Minibinder substitutions against a putative pre-16S rRNA nuclease

The binder covers a patch of the target made up of a short strand, the loop leading into it and the faces of neighboring helices, where nonpolar side chains lie among polar and charged ones. The target is a putative pre-16S rRNA nuclease from Actinomycetota, possibly one domain of it, and the binder is a helical minibinder of 71 residues. All structures and binding effects here are model predictions, not experimental findings.

Target sequence: MRALALDLGSKRIGVAVSDSDGRVATPITTIHRSGNRARDHRAVADLVAEWEAEIVVVGLPLSLDGSVGKAAKRALAEVRNLGATLSVPVETYDERLTTVTAERVLVEQQLDGRARRQVVDQVAASIILQAWLDHRANTPPGDTPPDDSSGPMTAVDASDG

Starting binder: PSPREMQAMEMFITHYKVAKGPEDFIIRLNRVLEEFEPDSSQGKATRDAIEYFKKNPPKSLSELIEVLFNQ

Co-folded model of the target and the binder:
Amino acid sequence: MRALALDLGSKRIGVAVSDSDGRVATPITTIHRSGNRARDHRAVADLVAEWEAEIVVVGLPLSLDGSVGKAAKRALAEVRNLGATLSVPVETYDERLTTVTAERVLVEQQLDGRARRQVVDQVAASIILQAWLDHRANTPPGDTPPDDSSGPMTAVDASDG
Amino acid sequence: PSPREMQAMEMFITHYKVAKGPEDFIIRLNRVLEEFEPDSSQGKATRDAIEYFKKNPPKSLSELIEVLFNQ
């Protein structure tokens, strides 16, 4: 299954794609936001078609405590719009599981100007995608993981954490 | 570095971040190599990275980035 991942930045959208077997994430491009969201989402749709992606994965920038801050709210709203535009499913993936926010800071500190921005955008997208692919590989489709069968924490028990 | 070499370096950063240790990192770089044609810029960069990081496992992401972008 080929997947495409997006890092939804304020000025740019980082894009990565997997191979057809869903093993390896490759950073492919950065979409520079035009100021017109519909135009930007058409550019995403064109990439989905070009790469024959079967799913889109969007990084969800939750706060470290899991709360939905301003960035996560904006990302969720844009994901809804993408879902209405794209012909393939759109999923979110929790960026805290990838530590991509910390890596963006480290990359920005190690690189010079123009290269830094390109690397940050595309690396963030590829880290999100690779983490998502690795998670799927650890949970094969024909071997459904135990959900919460061995003593699950229900939604009513979330207050303990 | 060219756009294609940058792509490969970004994949090395990606796979270092998700790898479970130095040996897993090399295994992952060999999978990355399989995605490129052998004579491509990305294929050459990946082979060079495998050779270098086998001998010089990066101790941190910062060290990896410095090696990749200061060569």
């Amino acid at each position: 299954m080929r997947a495409l991942a997006l890092d939804l930045g304020s000025k740019r959208i980082g894009v990565a794609v997997s191979d057809s077997d869903g093993r390896v994430a490759t950073p492919i491009t950065t979409i520079h936001r035009s100021g017109n969201r519909a135009r930007d989402h058409r550019a995403v749709a064109d990439l989905v078609a070009e790469w024959e992606a079967e799913i889109v994965v969007v990084g969800l920038p939750l706060s470290l405590d899991g709360s939905v801050g301003k960035a996560a709210k904006r990302a969720l709203a844009e994901v809804r719009n993408l879902g209405a535009t794209l012909s393939v499913p759109v999923e979110t993936y929790d960026e805290r599981l990838t530590t991509v926010t910390a890596e963006r800071v480290l990359v920005e500190q190690q690189l010079d100007g123009r290269a830094r921005r390109q690397v940050v955008d595309q690396v963030a997208a590829s880290i999100i995608l690779q983490a998502w692919l690795d998670h799927r590989a650890n949970t094969p489709p024909g071997d459904t993981p135990p959900d919460d069968s061995s003593g699950p924490m229900t939604a009513v028990d979330a207050s303990d954490g | 570095p060219s756009p294609r070499e940058m792509q490969a370096m970004e994949m090395f950063i990606t796979h270092y971040k998700v790898a479970k240790g130095p040996e897993d990192f090399i295994i992952r770089l060999n999978r990355v190599l399989e995605e490129f044609e052998p004579d491509s810029s990305q294929g050459k960069a990946t082979r060079d990275a495998i050779e270098y990081f086998k001998k010089n496992p990066p101790k941190s992401l910062s060290e990896l980035i410095e090696v990749l972008f200061n060569q």

At the start, the binder's helix 1 lies across the target's Thr26 and Pro27 and its helical stretch from Val119 to Gln130. Binder helix 2 reaches target Asp19, Val24 and Asp134, while helix 4 meets Glu103, Val107, Gln110 and Leu111. Each step makes a substitution in the parent, meaning the best design so far, and is compared with it.

Step 1. E10M on the binder: predicted binding is far down on the parent. Glu10, in helix 1, rests against the target's Pro27, Val119 and Val123. Methionine looks suited to these nonpolar neighbors, yet the variant cannot be placed reliably on the target, and the contacts do not explain why. Glu10 stays.

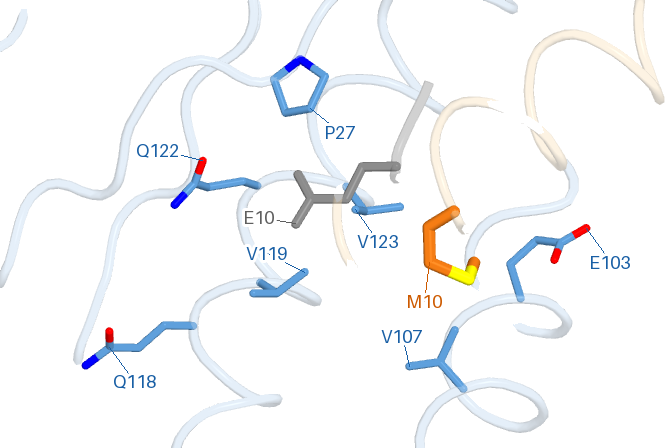
E10M near target Pro27, Val119 and Val123, with the old side chain gray, the new one orange and target residues blue. Only one of the repeated predictions is pictured each time, with dashes for its possible hydrogen bonds; the description keeps to bonds found in a majority of the models.

Step 2. With R28I, the binder is predicted to bind the target far less readily. Arg28, in helix 2, forms a salt bridge with the target's Asp134. Isoleucine has neither the charge nor the reach for it, which may be why no dependable binding arrangement emerges. Arg28 is kept.

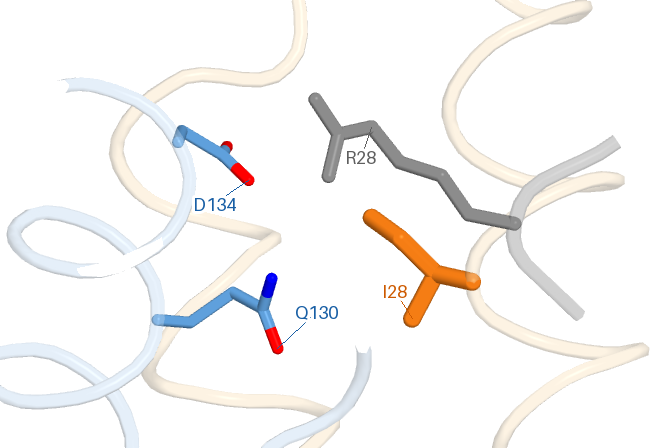
R28I, overlaid on the parent's pose, with target Gln130 and Asp134.

Step 3. The computed verdict on T14M is greatly reduced binding. Thr14, in helix 1, hydrogen-bonds to the target's Ser126 and also touches Ile127 and Gln130. Methionine removes the hydroxyl and puts a longer chain in what may be a tight space. The variant's position on the target is uncertain, and Thr14 remains.

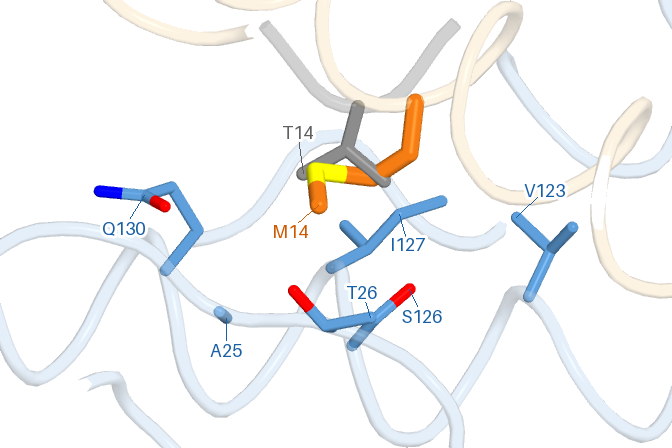
T14M with target Ser126, Ile127 and Gln130.

Step 4. Versus the parent, H15M is predicted to bind far worse. His15, in helix 1, lies against the target's Gln130, and with methionine the complex has no well-defined geometry. A nonpolar side chain is plausibly a poor partner for the glutamine amide. The parent is unchanged.

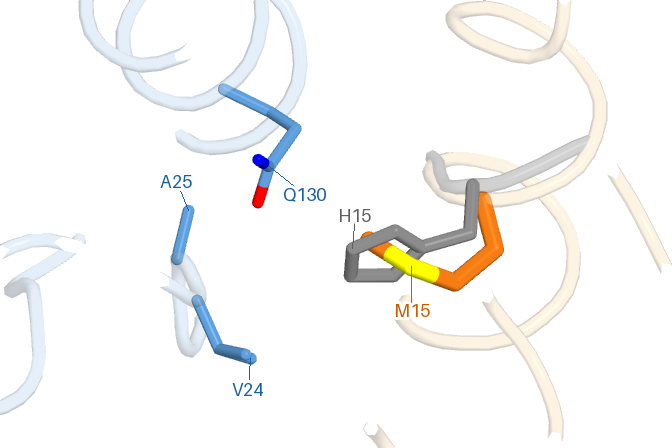
H15M, overlaid on the parent's pose, with target Val24, Ala25 and Gln130.

Step 5. Following T14V, modelled binding is sharply reduced. Valine is close to threonine in size and shape but cannot hydrogen-bond to the target's Ser126, and again no reliable placement results. Together with T14M, this suggests that the hydroxyl matters here, beyond simply fitting the space. Thr14 is retained.

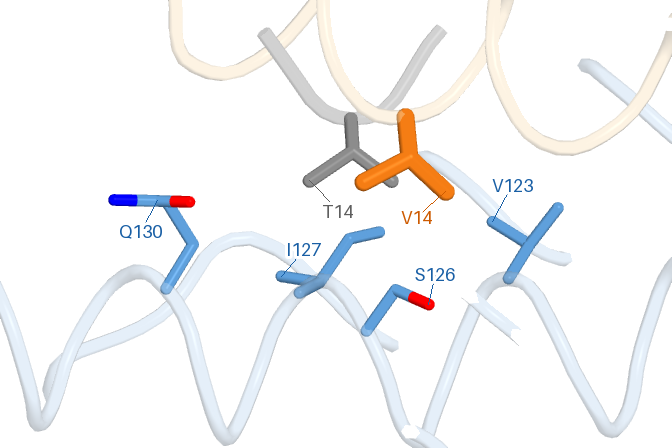
T14V with target Val123, Ser126, Ile127 and Gln130.

Step 6. Q7M on the binder: expected binding falls far below the parent's. Gln7, in helix 1, sits against the target's Thr26 and Pro27 and hydrogen-bonds to the Pro27 backbone. Methionine has similar length but no amide, so losing polar character beside this strand may be what leaves the docking unresolved. Gln7 stays.

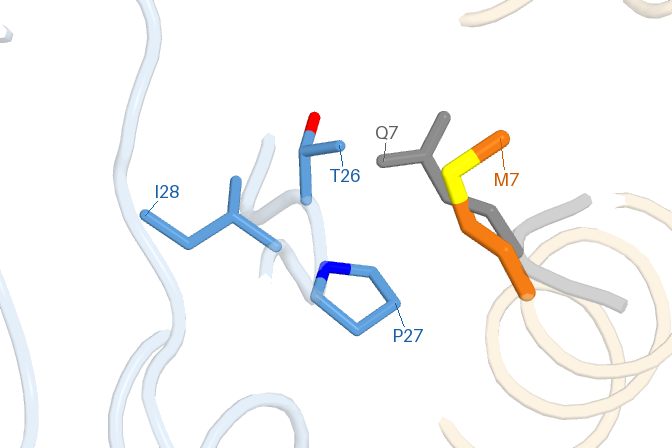
Q7M, overlaid on the parent's pose, with target Thr26, Pro27 and Ile28.

Step 7. Carrying E10D, the binder is predicted to bind much less readily. Aspartate keeps the charge of Glu10 on a shorter chain, leaving less hydrocarbon to lay against the target's Pro27, Val119 and Val123. No trustworthy complex is obtained. Lost reach cannot account for the methionine result in step 1, so the cause remains open. Glu10 is kept.

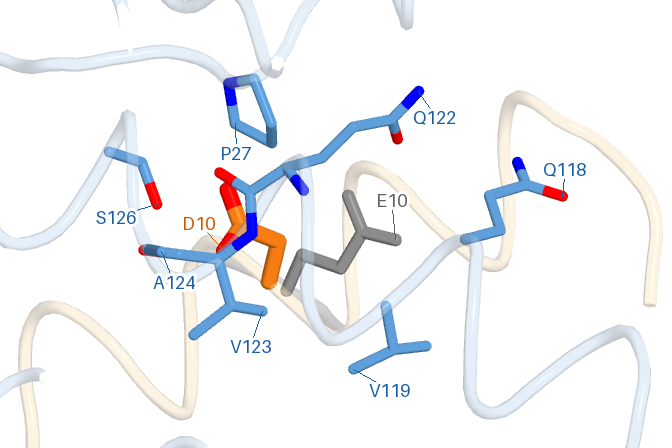
E10D, overlaid on the parent's pose, with target Pro27, Val119, Gln122 and Val123.

Step 8. The computed verdict on H15Q is greatly improved binding. Gln15 keeps the histidine's contact with the target's Gln130 and adds a hydrogen bond to it. Amides can both donate and accept, and this pairing probably explains why glutamine suits a position where methionine does not. In binder helix 4, Phe69 trades target Leu111 for Ala115, and Ile65 leaves Gln110. This variant becomes the parent.

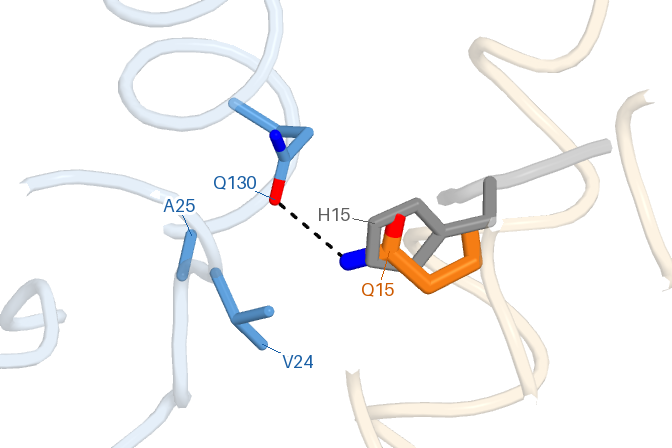
H15Q with target Val24, Ala25 and Gln130.

Step 9. Versus the parent, V18M is expected to bind far worse. Val18, in helix 1, touches the target's Gln130, close to the new hydrogen bond. The longer methionine may crowd this spot, though the modelled complex is too uncertain to show that. Val18 remains.

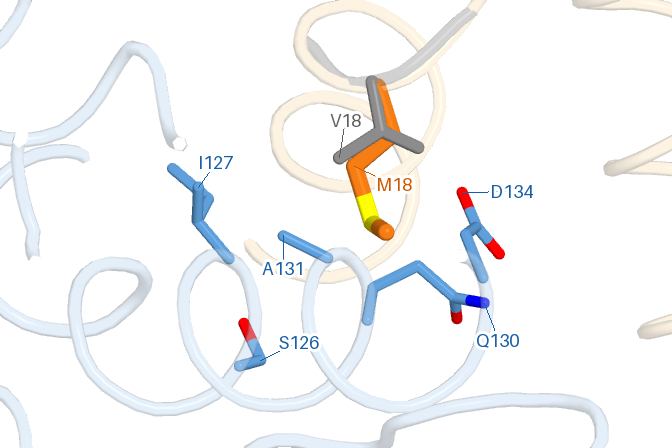
V18M, overlaid on the parent's pose, with target Ile127, Gln130, Ala131 and Asp134.

Step 10. Following K17T, predicted binding is enhanced. In the parent, Lys17 of helix 1 lies against the target's Glu103 and Ile127. Thr17 keeps Ile127 and exchanges Glu103 for Val100. A compact side chain with a methyl group plausibly fits these nonpolar neighbors better than a long, charged one. K17T joins H15Q in the parent.

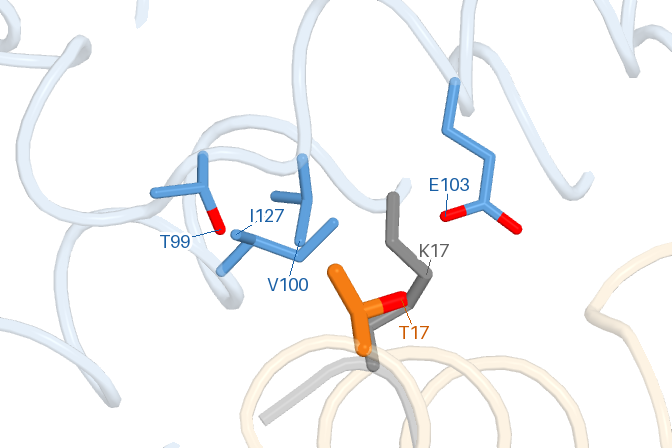
K17T with target Thr99, Val100, Glu103 and Ile127.

Step 11. I65L on the binder: computed binding drops steeply from the parent's. Ile65, in helix 4, touches the target's Leu111 and Arg116, whereas leucine touches Val107 and Leu111, and the binder shifts. Binder Gln7 and Met11 leave target Thr26, and Gln7 loses its bond to the Pro27 backbone. New interactions of binder Glu10 with Gln122, Gln15 with the Ala25 backbone and Arg28 with Gln130 apparently do not compensate. Branching seems to matter even at equal size, and Ile65 stays.

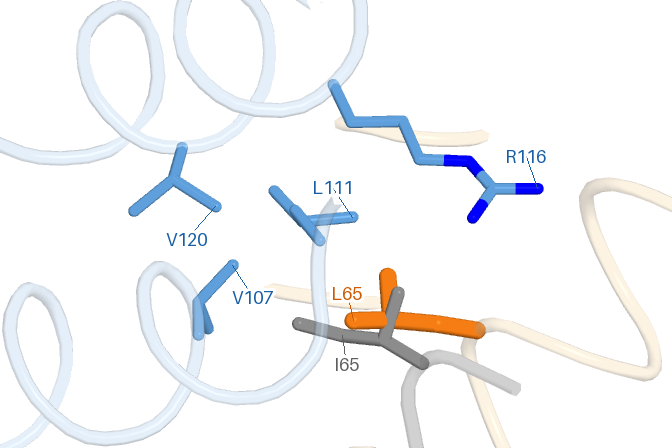
I65L with target Val107, Leu111, Arg116 and Val120.

Step 12. With E66F, the binder is predicted to bind far less readily. Glu66, in helix 4, forms a salt bridge with the target's Arg116, while phenylalanine finds no lasting partner. The binder shifts and loses the same Gln7 and Met11 contacts as in step 11, despite new ones elsewhere along helix 1. The charge pair may help hold the whole binder in register. Glu66 is kept.

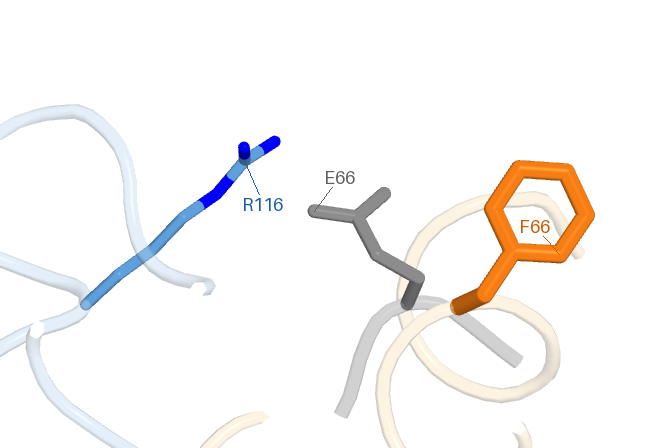
E66F with target Arg116.

Step 13. The computed verdict on E34D is much reduced binding. Glu34, in helix 2, forms a salt bridge with Arg23 in the target's loop. Aspartate has the same charge but makes no stable contact, presumably because it is too short. The Gln7 and Met11 contacts are lost once more, and the same new interactions appear as in step 11. Glu34 remains.

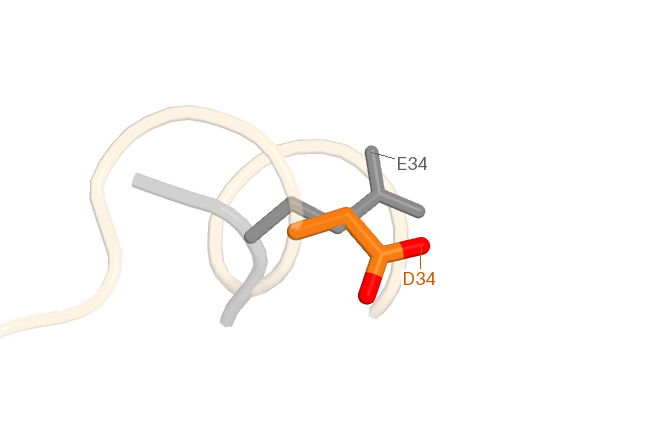
E34D, with the parent overlaid on the variant's pose and no target residue near enough to draw.

Step 14. Versus the parent, E10M is predicted to bind better. Here Glu10 touches the target's Pro27 and Val123, and Met10 extends this to Val119 and Gln122, probably covering the largely nonpolar patch more fully. Binder Met11 gains Pro27 and Phe69 regains Leu111, while Leu61 leaves Val107 and Ile65 leaves Leu111 and Arg116. The same substitution fares very poorly in step 1, so its benefit seems to depend on H15Q, K17T or both. It is carried forward.

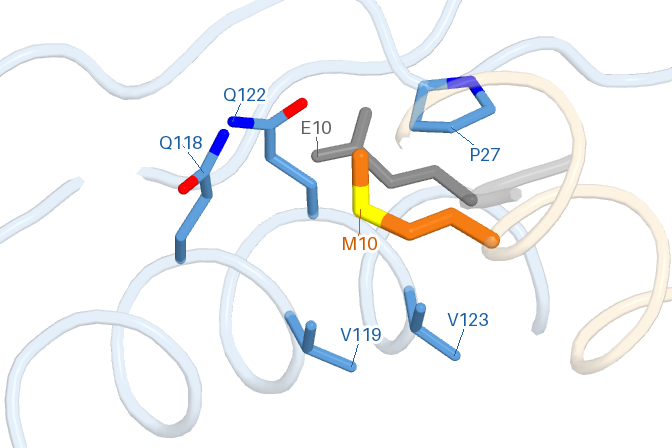
E10M with target Pro27, Val119, Gln122 and Val123.

Step 15. Following Q7T, modelled binding is essentially unaltered. The shorter threonine only grazes the target's Thr26 and Pro27 and gives up the hydrogen bond to the Pro27 backbone. That bond therefore appears dispensable in this parent. The contrast with Q7M could reflect either threonine's polarity or the different background. With no gain, Gln7 stays.

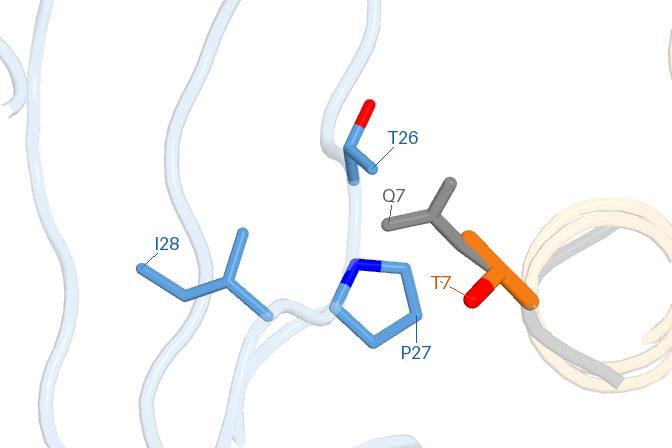
Q7T with target Thr26, Pro27 and Ile28.

Step 16. M11F on the binder: predicted binding is well down on the parent, by a large margin. Met11, in helix 1, lies over the target's Thr26 and Pro27. Phenylalanine meets Val24 and Ala25 instead, and binder Thr14 loses touch with target Gln130. The rigid ring probably cannot follow the strand surface as flexible methionine does. Met11 is retained.

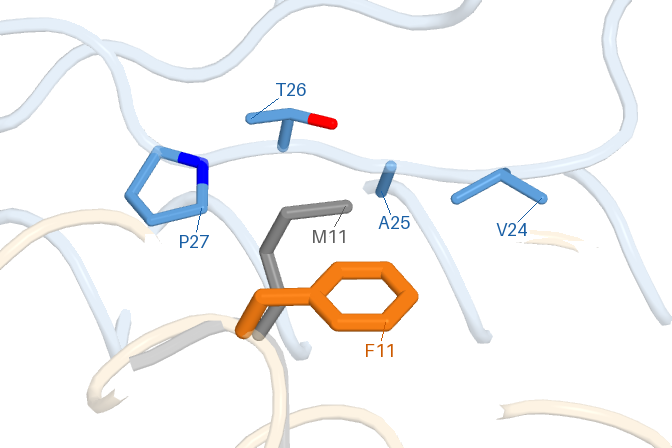
M11F with target Val24, Ala25, Thr26 and Pro27.

The best design overall comes from step 14 and carries E10M+H15Q+K17T. It is predicted to bind far better than the starting binder, and its interface is modelled with confidence.

Final binder: PSPREMQAMMMFITQYTVAKGPEDFIIRLNRVLEEFEPDSSQGKATRDAIEYFKKNPPKSLSELIEVLFNQ

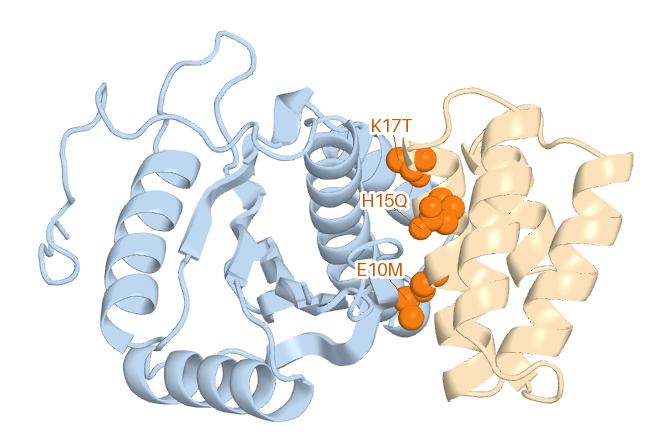
The final complex, with the target pale blue, the binder pale orange and the side chains changed by E10M+H15Q+K17T as orange spheres.

The predictions favor a binder whose helix 1 carries the interface, spanning the target's strand and the helix bearing Gln130. Near Gln130 they favor a hydrogen-bonding glutamine at binder position 15, a compact valine at 18 and threonine at 14, although Thr14's bond to Ser126 is not seen in the final model. Threonine at 17 suits target Ile127. Toward target Pro27, flexible methionines are favored at 11 and, once Gln15 and Thr17 are present, at 10. Position 7 accepts glutamine or threonine.

Around this core, the predictions favor long charged side chains, with binder Arg28 and Glu34 pairing with target Asp134 and Arg23. Glu66 is also worth keeping, though its bridge to Arg116 is absent from the final model, and position 65 prefers isoleucine to leucine. They disfavor removing or shortening those charged side chains, placing an aromatic ring at 11, and substituting methionine at 7, 14, 15 or 18. Each preference holds for the parent in which it is tested and may change with the rest of the interface.